# Editing a minibinder against a Bacillus amidase

The starting design was a 75-residue minibinder with an N-terminal loop and three helices. It sat against strands and loops of N-acetylmuramoyl-L-alanine amidase from the Bacillus cereus group, whose sequence here may represent a single domain.

Starting design: SPNYDEPEDPDMQAIIKFLKELKAEAKKNPGQKDAIAAKYKAKFEKLLPGMKEENRKDARELFEAAKAEVLAAPN

Target: MDSSIVGKRVVSKVSNLRFYDSPSWQEKDVAGSVDAGLGFTVDAKVTVNGSSQYKVHNSKGKTYYVTTNEAYVYVR

Modelled complex:
Amino acid sequence: MDSSIVGKRVVSKVSNLRFYDSPSWQEKDVAGSVDAGLGFTVDAKVTVNGSSQYKVHNSKGKTYYVTTNEAYVYVR
Amino acid sequence: SPNYDEPEDPDMQAIIKFLKELKAEAKKNPGQKDAIAAKYKAKFEKLLPGMKEENRKDARELFEAAKAEVLAAPN
């Protein structure tokens, strides 16, 4: 786990970036989407089927998962 | 009630609003996407110096991604 990013913000670079209810890439597990400039607080980085996701939470403490792909997100 | 957090930083709020306007105008005027992108680039360059230095790199990343999205979209 890369603890240097814990507590930082992951922010979407794109429209309609999907986020998931579980560590998954499947459409059935999509919880919603965010537009560019919106995001979450990072809790961990996890591996899902050979690629990675950020485990994140919103201000209400709800856990979600988003891509780590820098074509789609950045961390600040 | 959204499931995501909106930024509290006024600079980041301003860039989010700015990019929504760019995308909305381009969507309404698909034949003018290049002209709209050029107009918003000029507006963006005027917006950037008023931002805190710490936000300028992020704002530019967001702007360049939004411009690329607009120009790549089908009509």

In the binder's loop, Asn3 lay against target Phe19 and Tyr64, Tyr4 rested on target Val34, Leu38 and Phe40, and Asp5 formed a salt bridge with target Arg9. Helix 1 brought Ile16 to target Gly37 and Lys23 to target Ser15. Helix 3 ran from target Arg76, past Tyr74 and Lys13, to Ser15.

All structures and effects described here were computed, and none was confirmed by experiment. Each variant carried one edit to the incumbent, the best binder design up to that point.

## Polar contacts of helix 3 and the loop

The Glu61Asp variant was predicted to bind about as tightly as the incumbent. Shortening this helix 3 side chain removed its salt bridge with target Lys13, while binder Glu6 gained contact with target Leu38. Either the bridge contributed little or the new contact offset its loss. The edit was not kept.

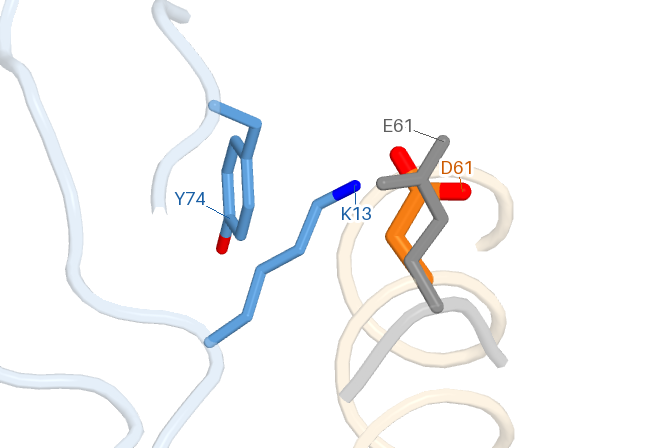
Glu61Asp beside target Lys13 and Tyr74, with the old side chain in gray, the new one in orange and target residues in blue. These views use one predicted model apiece and draw its polar contacts as dashes; some don't hold up in repeat predictions, and the text doesn't count them.

The Glu69Trp variant was predicted to bind worse. Further along helix 3, Glu69 had hydrogen-bonded to the backbone and side chain of target Ser15. With tryptophan, the binder could not be placed reliably, suggesting that a bulky ring was a poor substitute at this polar site.

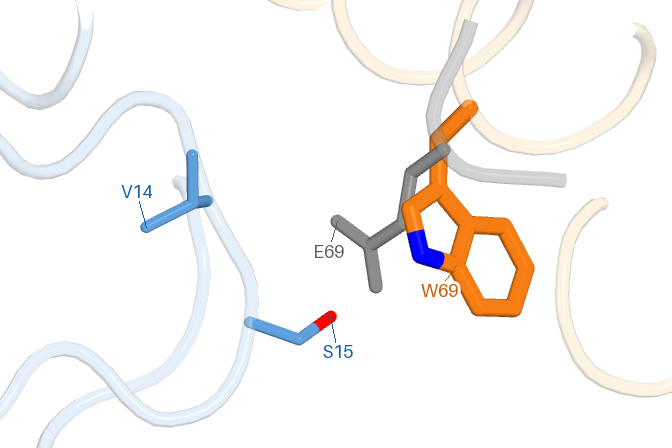
Glu69Trp beside target Val14 and Ser15.

In silico, Asn3Tyr left affinity about the same. Tyrosine preserved the contact with target Phe19 and the backbone hydrogen bond to target Asn58, but no longer lay against target Tyr64. A backbone bond can survive a change of side chain, which may explain the tolerance. Asn3 was retained.

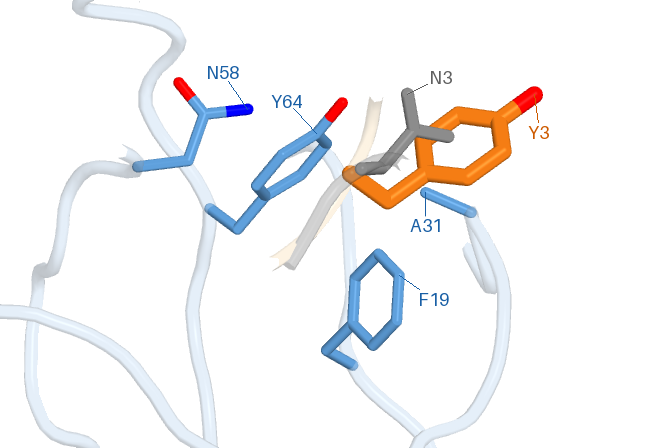
Asn3Tyr among target Phe19, Ala31, Asn58 and Tyr64.

The Glu69Gln variant matched the incumbent in predicted binding, or nearly so. In place of the bonds to target Ser15, glutamine hydrogen-bonded to the backbone of target Lys13 and leaned on target Val14. A neutral polar group of similar reach apparently found adequate alternative partners, but the edit was not adopted.

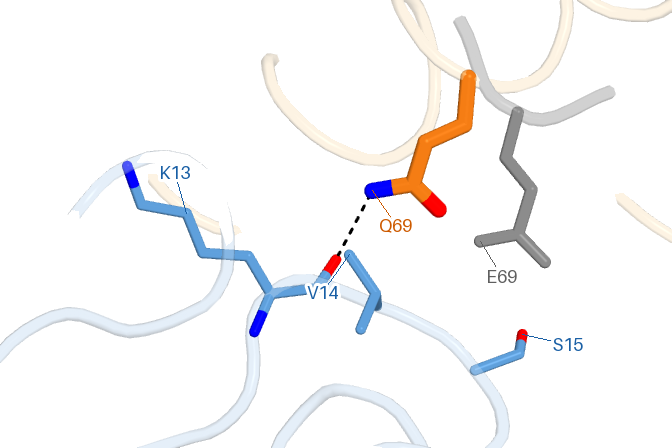
Glu69Gln beside target Lys13, Val14 and Ser15.

## Along helices 2 and 3

The Ala35Lys variant was expected to bind about as well as the incumbent. Position 35 lay in helix 2, away from the target, and neither residue made a lasting contact. The added charge probably had nothing to act on across the interface, and alanine stayed.

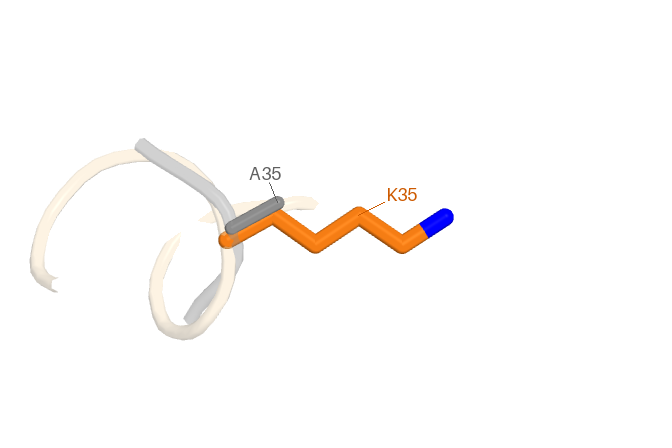
Ala35Lys, with no target residue near enough to be drawn.

In silico, Glu69Val lowered affinity. Valine had no polar side-chain group to replace the bonds to target Ser15, and no dependable binding arrangement emerged. Its branching near the backbone also suits helices poorly, which may have added to the cost.

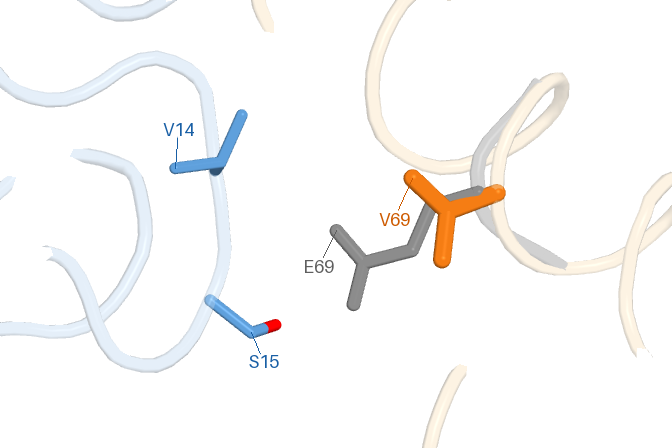
Glu69Val beside target Val14 and Ser15.

The Leu62Ser variant was predicted to bind less tightly than the incumbent. Leu62 had projected from helix 3 onto target Ala36, Gly37 and Tyr74. With serine the binder's position became uncertain, plausibly because a small polar side chain could not cover this largely nonpolar patch.

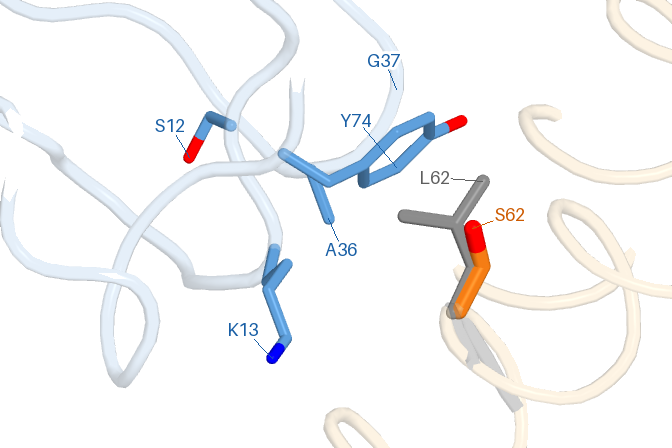
Leu62Ser laid onto the earlier design's pose, near target Ala36, Gly37 and Tyr74.

The Leu62Arg variant also bound worse in the prediction, again without a well-defined placement. Arginine had ample length, but it brought a charged group that is costly to shield from water. Together, the two edits suggested that the site needed hydrophobic character as well as volume.

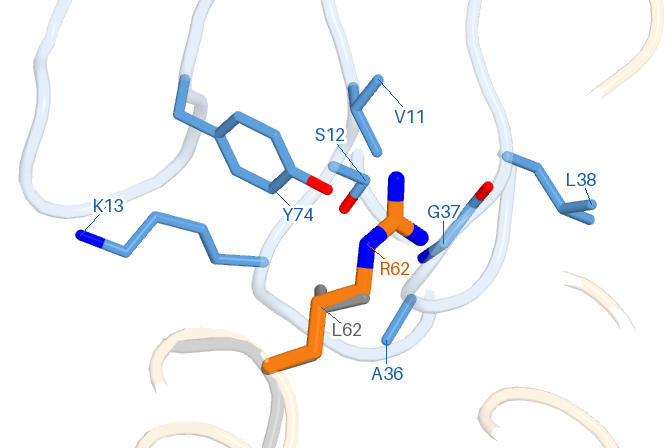
Leu62Arg laid onto the earlier design's pose, near target Lys13, Ala36, Gly37 and Tyr74.

In silico, Arg56Ala raised affinity, and this variant became the incumbent. Neither residue at this helix 3 position touched the target consistently. Elsewhere, however, binder Ser1 gained a hydrogen bond to target Lys60, binder Glu6 met target Leu38, and binder Glu61 met target Tyr74. Alanine favors helices and may have helped the binder settle, but no contact at position 56 explained the gain.

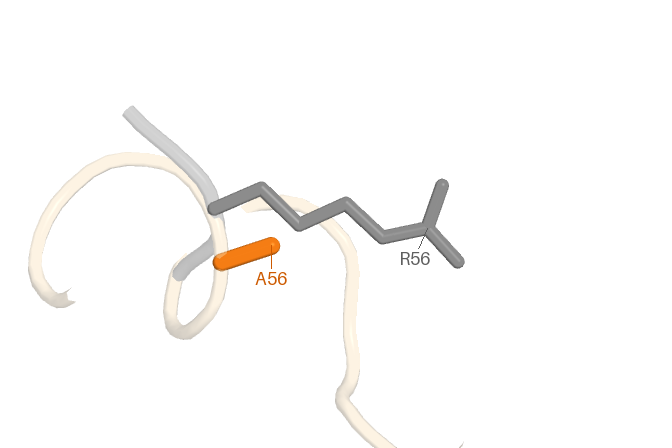
Arg56Ala, with no target residue near enough to be drawn.

## Helix 1 and the N-terminal loop

The Ile16Phe variant was predicted to bind far less tightly than the incumbent, which now carried Ala56. Ile16 had rested on target Gly37, and with phenylalanine no reliable complex was obtained. Glycine lets a neighbor approach the backbone closely, so there may have been no room for a rigid ring.

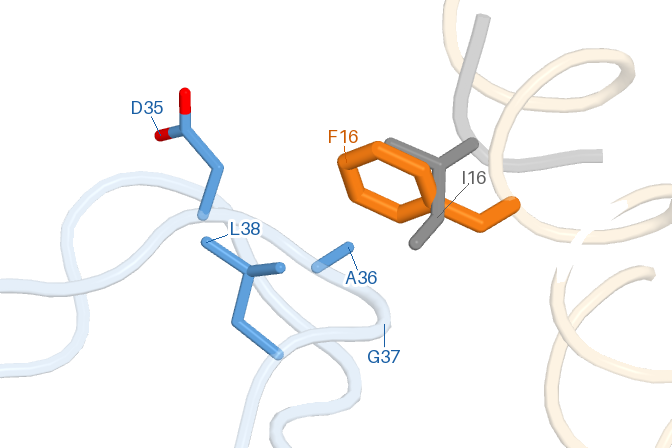
Ile16Phe beside target Asp35, Ala36, Gly37 and Leu38.

The Tyr4Trp variant was predicted to bind better. Tryptophan lay on target Val34, Leu38 and Phe40, just as tyrosine had. Since the partners were unchanged, the likely benefit was fuller coverage of this hydrophobic patch by the broader indole ring. Trp4 joined Ala56 in the incumbent.

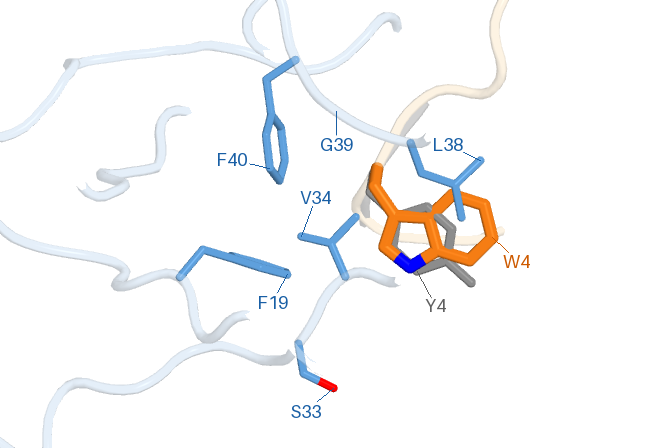
Tyr4Trp among target Phe19, Val34, Leu38 and Phe40.

In silico, Asp5Phe lowered affinity. Aspartate had hydrogen-bonded to the side chain and backbone of target Ser59. Phenylalanine gave up those bonds, although it kept the backbone bond to target Gly39, stayed against target Asn58 and Ser59, and added contact with target Arg9 and Phe40. Binder Asn3 also lost touch with target Phe19 and Tyr64. The added packing seemingly could not repay the loss of a polar anchor for the loop.

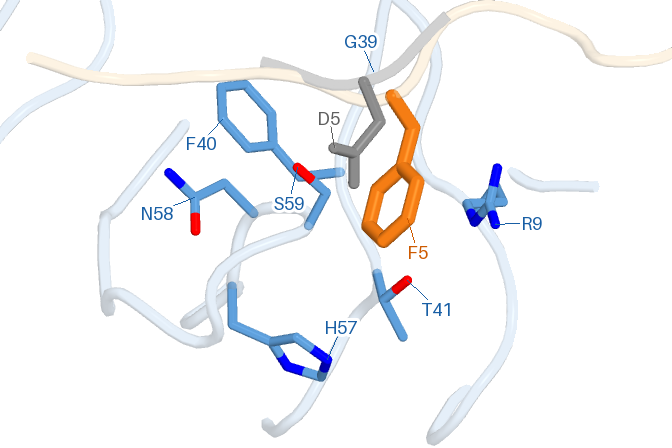
Asp5Phe among target Arg9, Gly39, Phe40, Asn58 and Ser59.

Ile16Phe was tried again, now alongside Trp4, and was predicted to bind far less tightly than the incumbent. Replacing the isoleucine over target Gly37 once more left the binder's placement unresolved. The altered loop evidently did not compensate for a ring in helix 1.

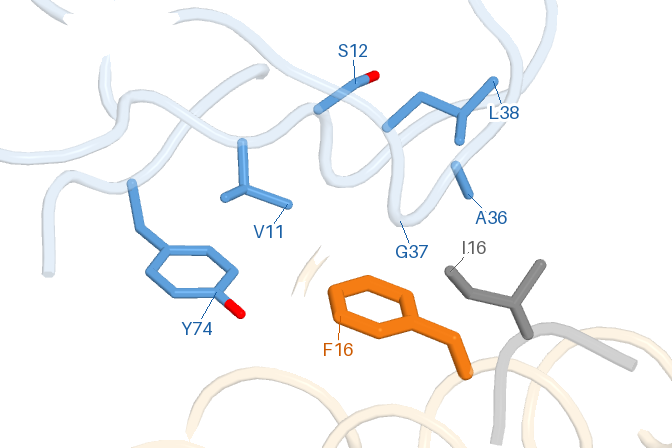
Ile16Phe near target Ala36, Gly37, Leu38 and Tyr74.

## Near target Ser15 and along the binder's loop

The Glu69Arg variant was predicted to bind far worse. Arginine lost the hydrogen bonds to target Ser15 and only grazed target Val14. The binder's loop changed too, as Asp5 lost its backbone bond to target Gly39 and Glu6 left target Leu38. Because neutral glutamine had been tolerated, the trouble probably lay in arginine's length or its positive charge near target Lys13, more than in losing the acid.

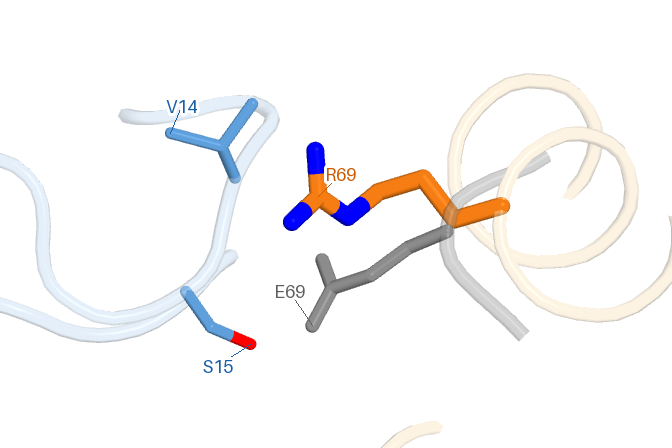
Glu69Arg beside target Val14 and Ser15.

In silico, Pro2Leu reduced affinity. Proline had only brushed target Asn58, and leucine made similarly faint contact with target Lys60, while binder Trp4 gained contact with target Phe19. These changes did not explain the decline. Proline restricts backbone rotation, so its removal may have loosened the loop.

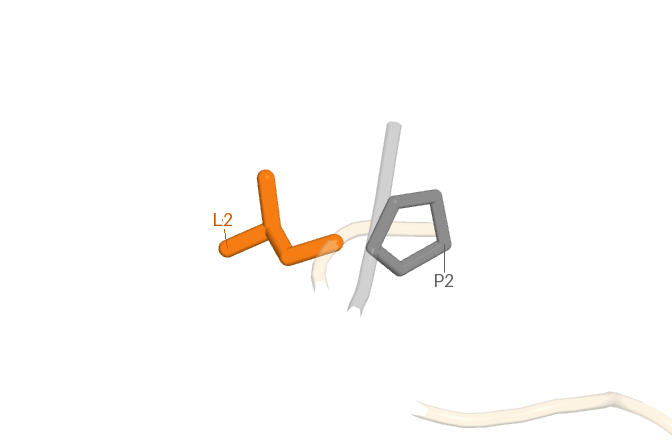
Pro2Leu, with no target residue near enough to be drawn.

The Glu8Phe variant was expected to bind far less tightly than the incumbent. Glu8 had no persistent partner on the target, yet the variant could not be positioned with confidence, so the contacts offered no explanation. An exposed hydrophobic ring may have favored a different loop shape.

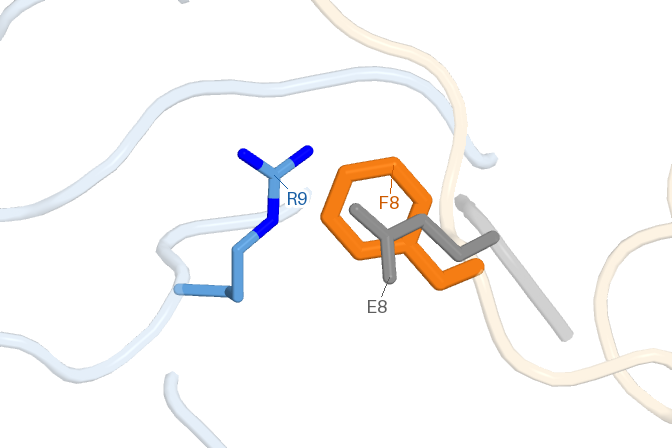
Glu8Phe near target Arg9.

The Pro7Ile variant bound far worse in the prediction. Pro7 had touched target Gly37 and Leu38 only lightly, but with isoleucine the binding arrangement became uncertain. As at position 2, proline's value probably lay in shaping the backbone that presented residues 3 to 5.

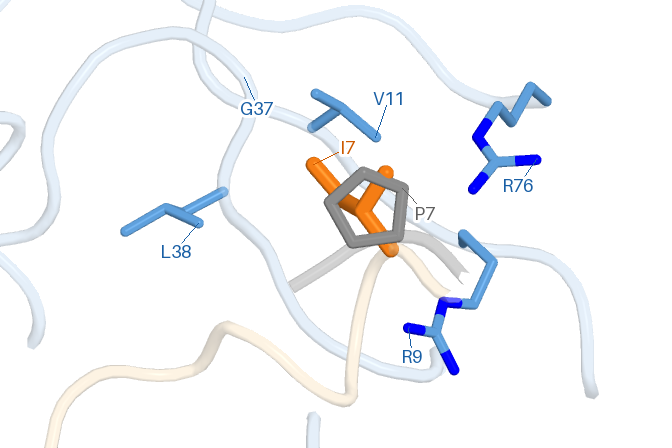
Pro7Ile near target Arg9, Val11, Gly37, Leu38 and Arg76.

## Helix 3 near target Lys13 and Tyr74

In silico, Glu61Ile raised affinity. Isoleucine exchanged the salt bridge with target Lys13 for packing against that lysine and target Tyr74. Binder Asp58 gained a hydrogen bond to the same tyrosine, while binder Glu6 lost contact with target Leu38. Lysine's hydrocarbon stem and a tyrosine ring can form a nonpolar surface, and covering it was apparently worth more than the charge pair. The edit was carried forward.

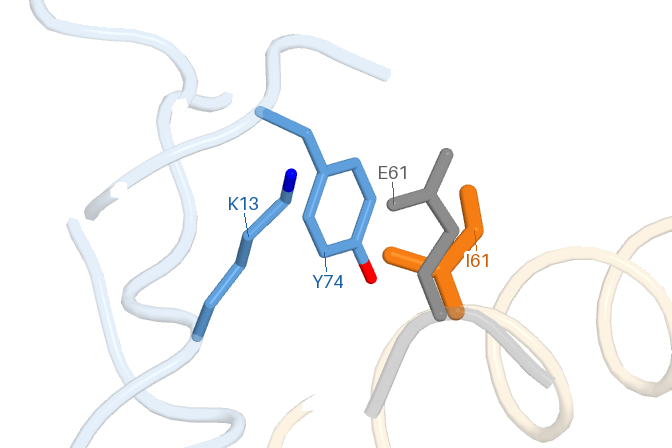
Glu61Ile beside target Lys13 and Tyr74.

The Lys57Arg variant was predicted to bind about as tightly as the new incumbent. The edit preserved the positive charge, and neither side chain engaged the target steadily, consistent with the lack of effect. Lys57 was retained.

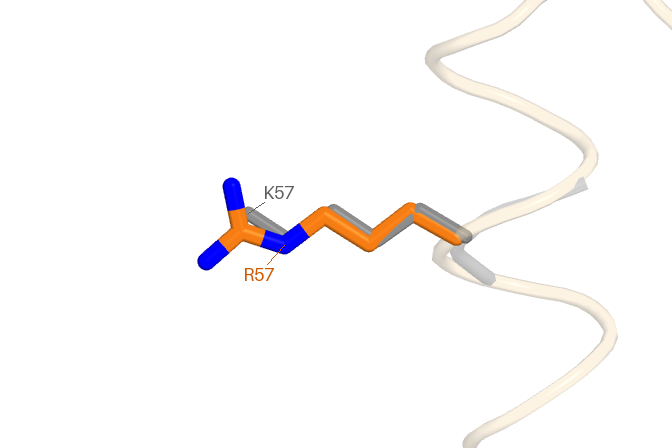
Lys57Arg, with no target residue near enough to be drawn.

## The interface as a whole

The best design carried Arg56Ala, Tyr4Trp and Glu61Ile. It was predicted to bind far better than the starting design, and its interface was modelled with confidence.

Final design: SPNWDEPEDPDMQAIIKFLKELKAEAKKNPGQKDAIAAKYKAKFEKLLPGMKEENAKDARILFEAAKAEVLAAPN

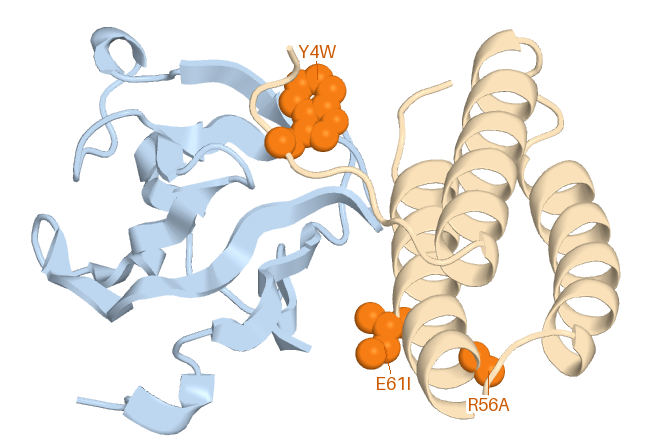
The final complex, with the target in pale blue, the binder in pale orange and side chains that differ from the start as orange spheres.

The predictions favored hydrophobic side chains matched in size to their sites. These were a broad aromatic at binder position 4 over target Val34, Leu38 and Phe40, isoleucine at 61 against target Lys13 and Tyr74, and leucine at 62 over target Gly37 and Tyr74. At position 16, also over target Gly37, isoleucine was strongly preferred to phenylalanine.

Around these contacts, the predictions favored aspartate at binder position 5, facing target Arg9 and Ser59, and glutamate or glutamine at 69, near target Ser15. Binder Asn55 and Asp58 engaged target Arg76, and binder Lys23 engaged target Ser15, although no edit tested their importance. Residues with little or no target contact mattered as well, with proline favored at 2 and 7, glutamate at 8 and alanine at 56.

By the same predictions, the binder edits to avoid were serine or arginine at 62, phenylalanine at 5, 8 or 16, a hydrophobic or positively charged residue at 69, and branched hydrophobic residues in place of the loop prolines at 2 and 7.